Scientist: The target is a DUF4402 domain-containing protein from Novosphingobium.

Target sequence: MRHPCSNPPASRYRRAGIGCIAAAGLALTATPAAAGTVELVVVQPLDFGAMVVLGAARKQITPDGRITASGLAAVPGAREGAAEFILRYRPDSPGRSALLLVTLATASPLTVNGSTGTLTGLATDLPGLLGLTNGQSRTLRLTPCAALLCETRIRVGGTLTLSGGSTAASFSFPLQVTARLLAEL

Starting minibinder: MSSLEEAKRYRVTVKRLDEETGEVIAERTTILKRFSDVVKYIRAYLENDPDGYKIPVEPLDEDEEEEQ

Backbone model:
């Protein structure tokens, strides 16, 4: 049926190759059917745990959780590890993929009791986000999601560089990671 | 800070690392009673060779049991 749709239950701006939906007098409310959605769930922060710092020191956590340290003494049992996030994509129909804008921000440096901790060398286990640094954005193309929901786990490691006097300190960096849907493909 | 510095005792283990492999090739454990002692003890190791050691510091509060 080729008539302009005056049916209030649903409306679509009609073009060649697109399904017919229109709403009478509600063209401004004829927004497209809900596009897919994306959500980023924070599982855990980038946490360097507790330590005794005598001056200059360094600690590195890889995305897979390997830890190396120099110039500090570790306090075992303290919470430490790479940051972890779950990216949830709900396509508007199965089989779609998405183009996202991913932005990372964090407070760095931090100063605790005269010891300054600077976060550098952010690293992720997601190839599309290699080189993402504090205050930067990257476009990320997801693989097609054949289901109603697809999840991608993202782990983020980094390097803590310490300067300053001796202290008993704990450093944790809450990474503010956002993902915005730019397009469904 | 306050909770780490308030332990009754500290178990400090100094693990010497092989320069080429990074494997632990020797270790020594010492019990110290004050956080200031911990700082003094580990300083000599880390000042001389900050990459050559792993030094876990474990606070111990098990002496809070005064049971007869």
């Amino acid at each position: 049926m080729r008539h302009p749709c005056s049916n209030p239950p649903a409306s679509r701006y009609r073009r060649a190759g697109i399904g017919c939906i229109a709403a009478a007098g509600l063209a401004l409310t004829a927004t497209p059917a809900a596009a897919g959605t994306v959500e980023l769930v924070v599982v855990q922060p980038l946490d360097f745990g507790a330590m005794v710092v005598l001056g200059a020191a360094r600690k590195q956590i890889t995305p897979d959780g390997r830890i190396t340290a120099s110039g500090l003494a570790a306090v075992p049992g303290a919470r430490e590890g790479a940051a972890e996030f779950i990216l949830r994509y709900r396509p508007d129909s199965p089989g779609r993929s998405a183009l996202l804008l991913v932005t990372l921000a964090t407070a760095s440096p931090l100063t605790v009791n005269g010891s300054t901790g600077t976060l550098t060398g952010l690293a992720t286990d997601l190839p599309g986000l290699l080189g993402l640094t504090n205050g930067q954005s990257r476009t990320l193309r997801l693989t097609p999601c054949a289901a109603l929901l697809c999840e991608t786990r993202i782990r983020v490691g980094g390097t803590l560089t310490l300067s300053g006097g001796s202290t008993a300190a704990s450093f944790s960096f809450p990474l503010q990671v956002t993902a915005r849907l730019l397009a469904e493909l | 800070m306050s909770s780490l510095e308030e332990a009754k005792r500290y178990r400090v283990t100094v693990k010497r690392l092989d320069e080429e492999t990074g494997e632990v090739i020797a270790e020594r454990t010492t019990i110290l009673k004050r956080f200031s002692d911990v700082v003094k003890y580990i300083r000599a190791y880390l000042e001389n060779d900050p990459d050559g050691y792993k030094i876990p510091v474990e606070p111990l509060d098990e002496d809070e049991e005064e049971e007869q």

Colleague: Every structure and binding outcome here comes from prediction, and nothing has been measured.

Scientist: What does L4I do, in the loop near the binder's N-terminus?

Colleague: It brings a large predicted gain and becomes the parent. Like leucine, Ile4 lies against the target's Val75 and Ala168, but the surroundings shift. Binder Glu5 gains a hydrogen bond to the Ala168 backbone, Phe35 reaches target Thr167, and Val57 meets target Val52, while Pro50 loses its bond to target Ser70. Branching nearer the backbone may seat the loop better.

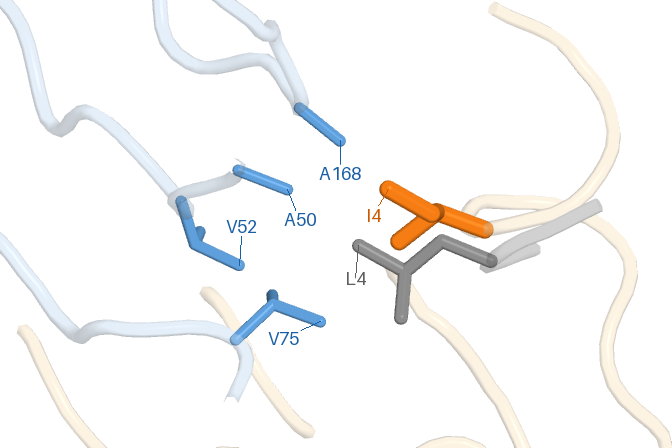
L4I with target Ala50, Val52, Val75 and Ala168; close-ups show the old side chain in gray, the new in orange and target residues in blue. The close-ups each come from a single predicted structure, whose polar contacts are dashed; the text counts only contacts that most of the models share.

Scientist: And E58L, in the binder's third strand?

Colleague: That is predicted to be strongly deleterious, so the parent stays. Glu58 rests against the target's Pro76, whereas the leucine mutant cannot be placed reliably on the target. Leucine would seem a reasonable neighbor for a proline ring, and the contacts don't explain the loss.

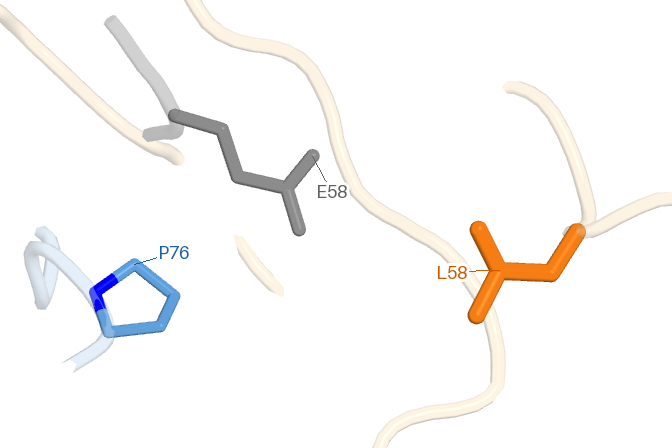
E58L near target Pro76, with the mutant superimposed on the parent's pose.

Scientist: What about A44G in the first helix, together with P56V in the third strand?

Colleague: The modelled interface improves, and both substitutions carry forward. Neither residue at 44 holds a contact with the target, while Val56 takes over proline's place against target Pro76. Binder Val39 gains target Ser166, and Ile42 loses target Ala73. Valine generally suits a strand better than proline, but neither substitution can be credited separately.

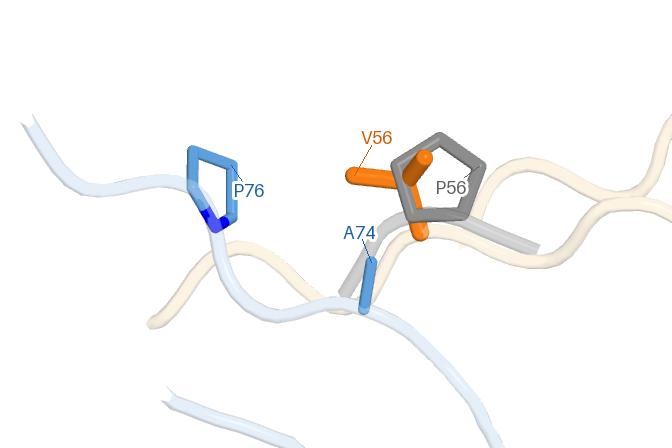
P56V with target Ala74 and Pro76.

Scientist: How does I42M fare, in that same helix?

Colleague: It is predicted to be beneficial, making this mutant the new parent. Isoleucine touches the target's Val52 and Leu54; methionine keeps both and adds Leu72 and Ala73. Its long, flexible side chain plausibly fits this nonpolar patch, and it is also more comfortable in a helix.

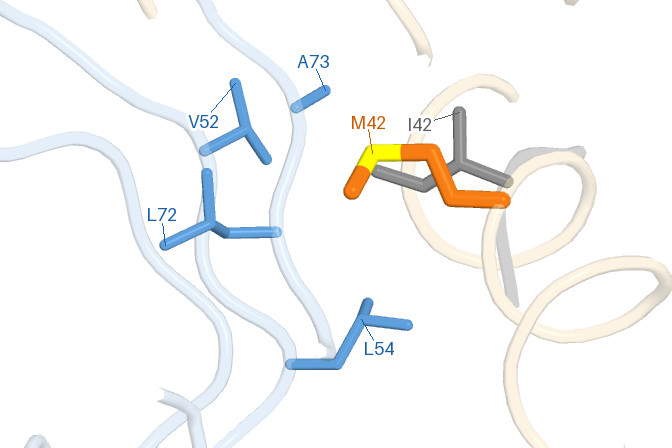
I42M with target Val52, Leu54, Leu72 and Ala73.

Scientist: Suppose we combine S2M, near the N-terminus, with V57I in the third strand.

Colleague: The result is a predicted loss, and neither is kept. Position 2 stays clear of the target. Ile57 retains valine's contact with target Val52 and backbone bond to Ala74, and adds Ala73. However, binder Glu5 loses its bond to the target's Ala168 backbone, and Phe35 and Val39 let go of target Thr167 and Ser166. The extra bulk might nudge the binder aside, though Met2 could also contribute.

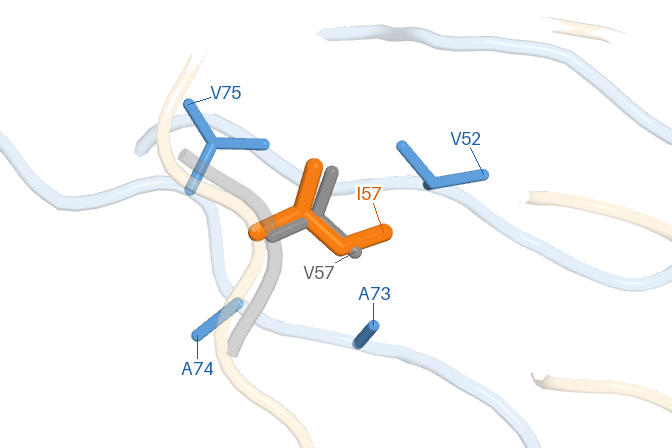
V57I with target Val52, Ala73, Ala74 and Val75.

Scientist: What happens with E5S in the N-terminal loop?

Colleague: It is predicted to be neutral, so glutamate remains. In the parent, Glu5 hydrogen-bonds to the target's Asn113, Thr167 and Ala168 backbone, and leans on Ala168. Serine keeps none of this, and binder Pro50's backbone bond to target Gly71 also goes. Perhaps those polar bonds barely repay the cost of displacing water.

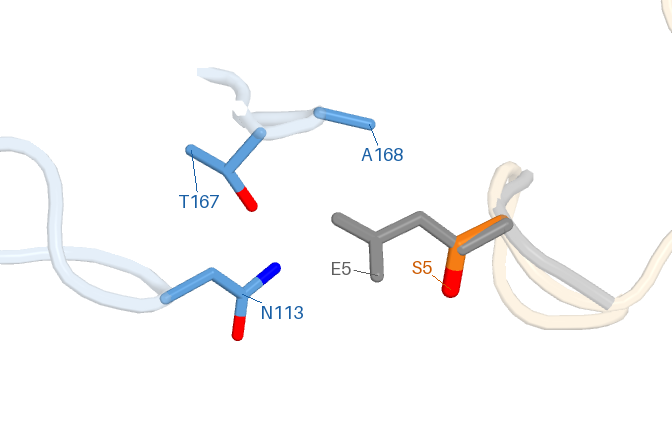
E5S with target Asn113, Thr167 and Ala168.

Scientist: And next door, E6S?

Colleague: The modelled interface is essentially unchanged, as is the parent. Neither side chain engages the target consistently, so this loop position apparently has little need of its charge.

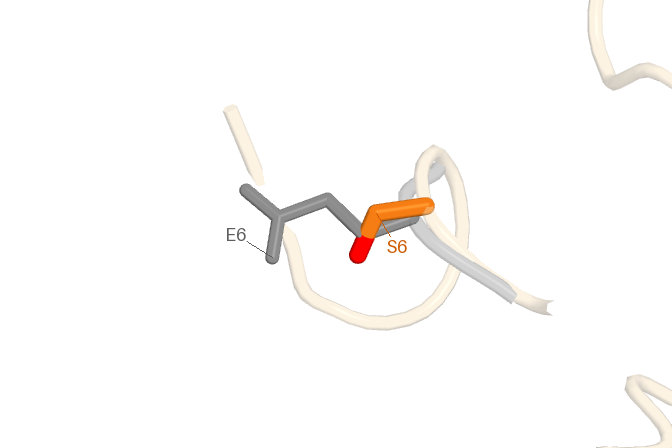
E6S, with no target residue near enough to show.

Scientist: What does M42G do to the helix position?

Colleague: The modelled interface deteriorates, and methionine stays. Glycine only grazes the target's Leu54, giving up Val52, Leu72 and Ala73. Binder Arg43 gains contact with Leu54, including a bond to its backbone, but binder Leu46 loses Leu72, and the bonds from Glu5 to target Thr167 and Pro50 to target Gly71 disappear. Glycine probably both uncovers the patch and loosens the helix.

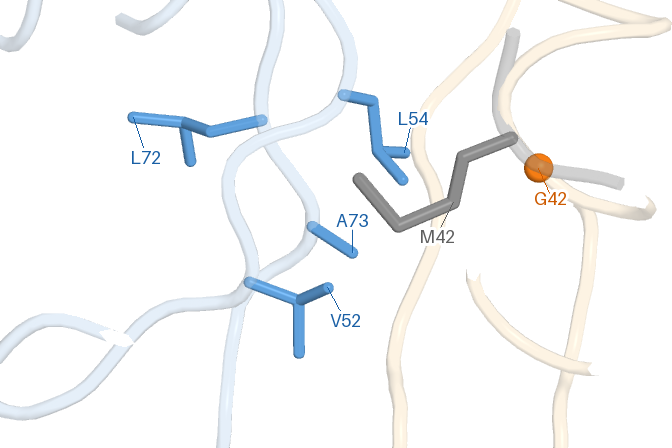
M42G with target Val52, Leu54, Leu72 and Ala73.

Scientist: What about S2T?

Colleague: No real change is predicted, and it is not adopted. Both small hydroxyl-bearing residues sit at the binder's tip without a lasting hold on the target.

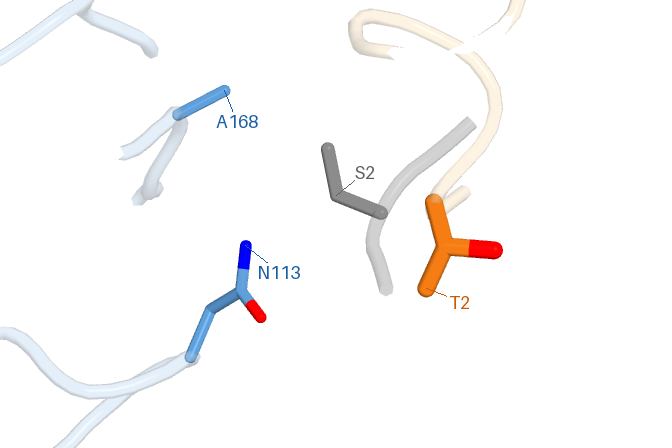
S2T with target Asn113 and Ala168.

Scientist: Take F35S in the first helix with P50I in the loop after it.

Colleague: That pair gives a large predicted loss and is dropped. In the parent, Phe35 covers the target's Val52, Thr167 and Ala168, and Pro50 makes a backbone bond with target Gly71. The mutant has no dependable binding arrangement. Removing the aromatic ring or freeing the proline-constrained loop could each be responsible.

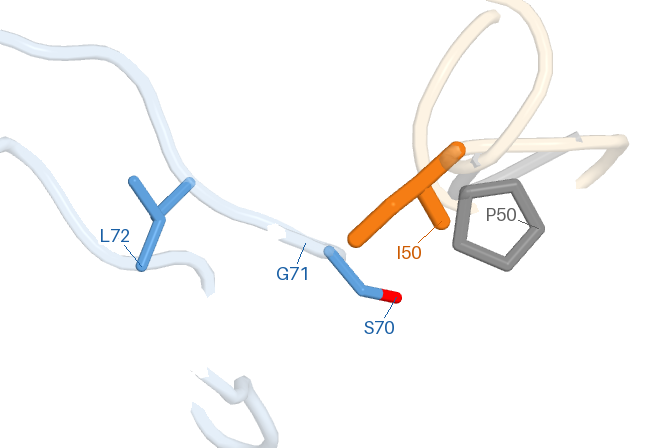
P50I with target Ser70, Gly71 and Leu72, the mutant superimposed on the parent's pose.

Scientist: How about I55V in the third strand?

Colleague: This substitution is predicted to be neutral, and isoleucine is retained. Valine preserves the contact with target Ala73 and the backbone bond to Ala74. Both residues favor strands, and the extra carbon seems dispensable.

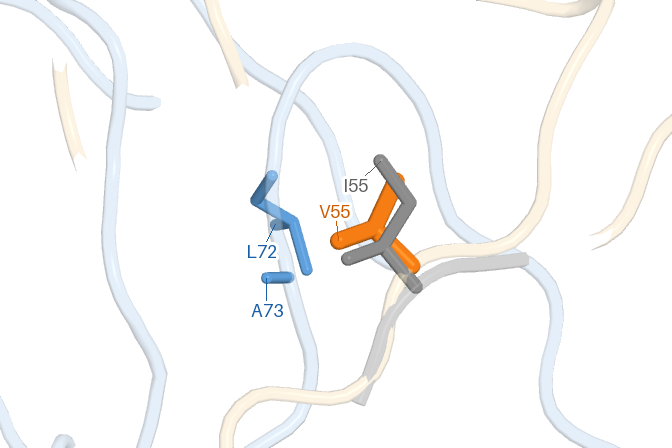
I55V with target Leu72 and Ala73.

Scientist: Back in the helix, what does M42A give?

Colleague: The prediction is about level with the parent, which stays. Of methionine's partners, alanine keeps only target Leu54, and binder Glu5 loses its bond to target Thr167. Binder Val39 now touches Leu54 and Arg43 bonds to its backbone, which may compensate. Size alone cannot explain this position. Helix preference may matter, since methionine and alanine both favor helices more than isoleucine or glycine.

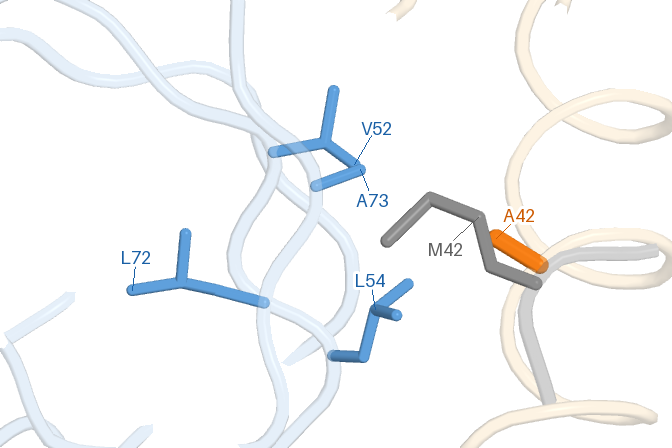
M42A with target Val52, Leu54, Leu72 and Ala73.

Scientist: And E58V?

Colleague: There is neither a predicted gain nor a loss, so Glu58 stays. Glutamate only brushes target Pro76 in this parent, and valine sits more fully against it. The earlier leucine result is therefore unlikely to reflect just the missing charge. Valine's strand preference may help, although the parents differ too.

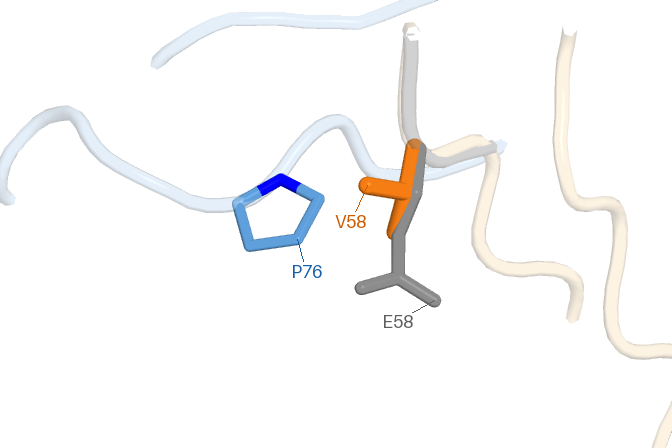
E58V with target Pro76.

Scientist: What if E5V comes with F35Q?

Colleague: The modelled interface deteriorates sharply, and both are discarded. Val5 has none of glutamate's contacts, and Gln35 merely skims target Ala168, leaving Val52 and Thr167. Binder Val39 and Val57 also lose target Ser166 and Val52. Since serine at 5 sheds the same contacts harmlessly, suspicion falls on replacing the nonpolar ring with a polar amide, though valine may share the blame.

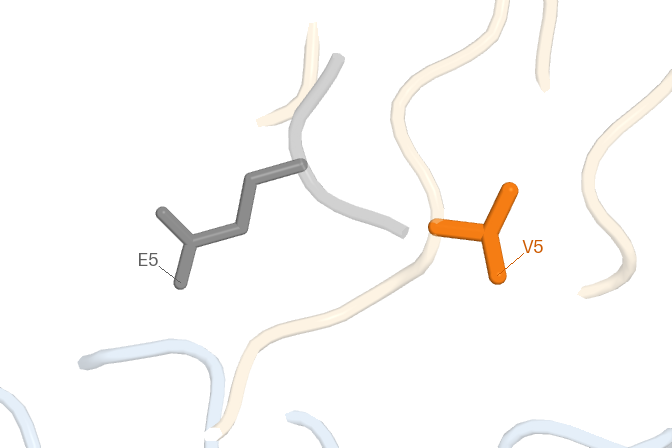
E5V with the parent superimposed on the mutant's pose and no target residue near enough to show.

Scientist: What does V56I do in the strand?

Colleague: It is predicted to be neutral, leaving valine in place. Either branched, nonpolar side chain lies against the target's Pro76, and the larger one finds no new partner.

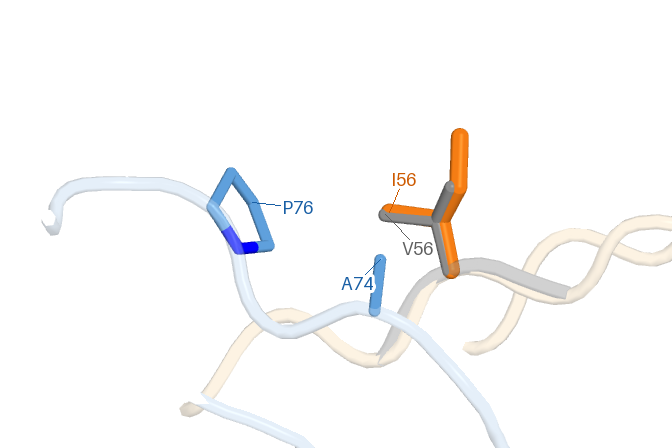
V56I with target Ala74 and Pro76.

Scientist: And S2K together with P50N?

Colleague: They are predicted to be strongly deleterious and are not carried forward. Lys2, like serine, stays off the target. Asn50 still bonds to the backbone of target Gly71, but the backbone-to-backbone link is gone, as is binder Asp51's bond to target Ser70. Proline's rigidity may position this loop, though an effect of the added lysine charge cannot be excluded.

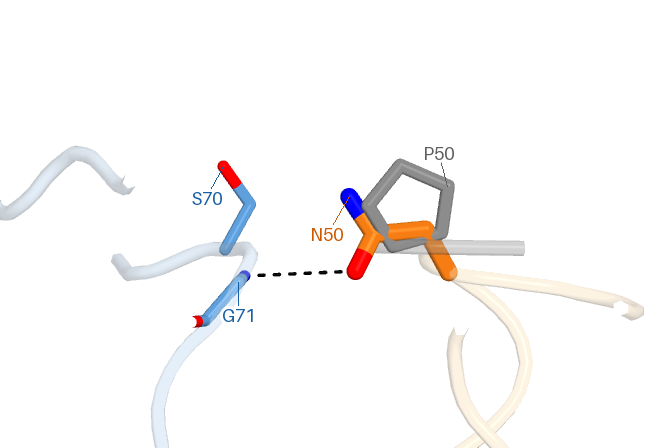
P50N with target Ser70 and Gly71.

Scientist: How do F35T and M42I fare together in the helix?

Colleague: They produce a large predicted loss, so the parent stands. Thr35 falls away from the target, and Ile42 keeps target Val52 and Leu54 but not Leu72 or Ala73. Binder Glu5 and Val39 lose target Ala168 and Ser166. The earlier difference between isoleucine and methionine is smaller than this, suggesting that losing Phe35 adds to the damage.

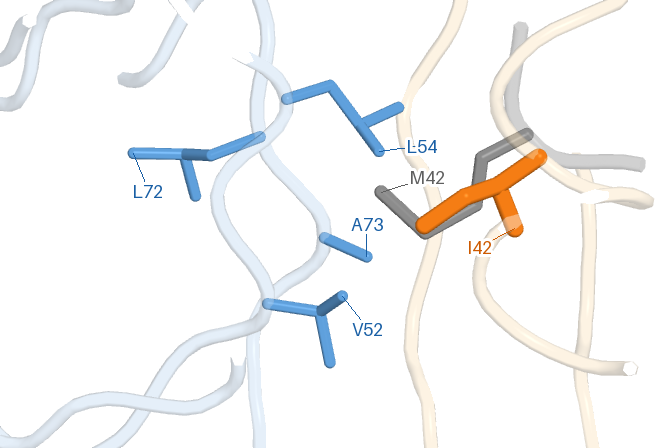
M42I with target Val52, Leu54, Leu72 and Ala73.

Scientist: What about E5I with V56I?

Colleague: The modelled interface deteriorates, and neither is kept. Ile56 still meets target Pro76. Ile5 trades glutamate's side-chain hydrogen bonds for contact with the target's Ala50, Ala168 and Ala169, plus a backbone bond to Ala168. Because V56I alone is neutral, Ile5 is the likelier cause. Its new contacts don't explain the loss, but a branched, nonpolar residue may suit this loop less than glutamate or serine.

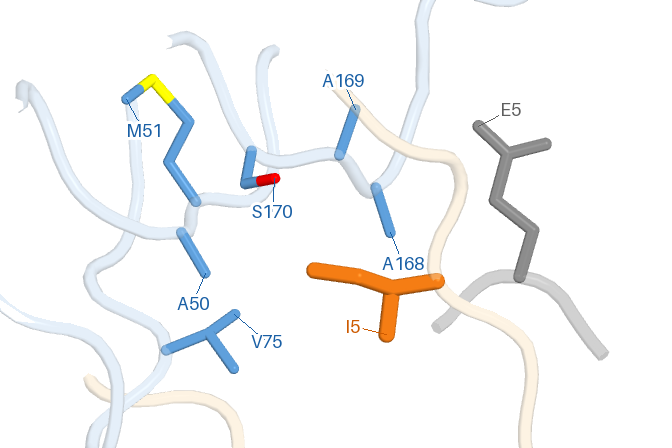
E5I with target Ala50, Met51, Val75, Ala168, Ala169 and Ser170, the parent superimposed on the mutant's pose.

Scientist: Which design comes out best overall?

Colleague: The parent carrying L4I, A44G, P56V and I42M, with a large predicted gain over the start and a confidently modelled interface.

Its sequence: MSSIEEAKRYRVTVKRLDEETGEVIAERTTILKRFSDVVKYMRGYLENDPDGYKIVVEPLDEDEEEEQ

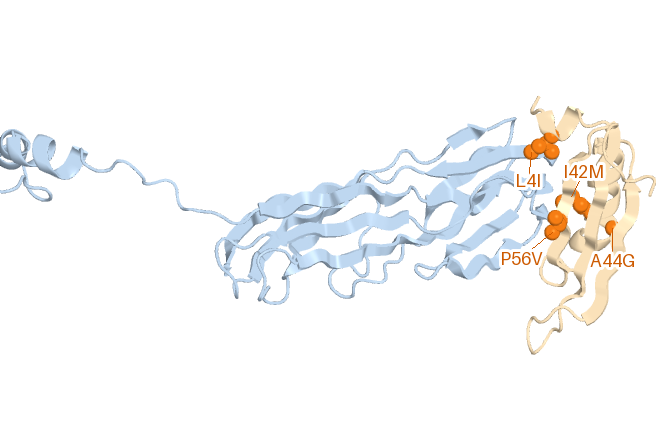
The final complex, with the target in pale blue, the binder in pale orange and side chains that differ from the start as orange spheres.

Scientist: So what does this target want from a binder?

Colleague: The predictions favor nonpolar cover for its strands, supported by backbone hydrogen bonds. Binder Ile4 suits target Val75 and Ala168 better than leucine. The helix presents Phe35 to target Val52, Thr167 and Ala168, and Met42 and Leu46 to the patch around target Leu54 and Leu72, with alanine tolerated at 42. Branched, nonpolar residues at binder 55 to 57 run along target Ala73 to Pro76, with 55 and 57 bonding to the Ala74 backbone. Binder Pro50, Asp51 and Arg43 add bonds to target Gly71, Ser70 and Ser166, though Asp51, Arg43 and Leu46 are never varied.

The predictions disfavor glycine at 42 and leucine at 58. Replacing Phe35 or Pro50, enlarging Val57, or putting a branched, nonpolar residue at 5 also looks risky, although that evidence comes only from paired substitutions.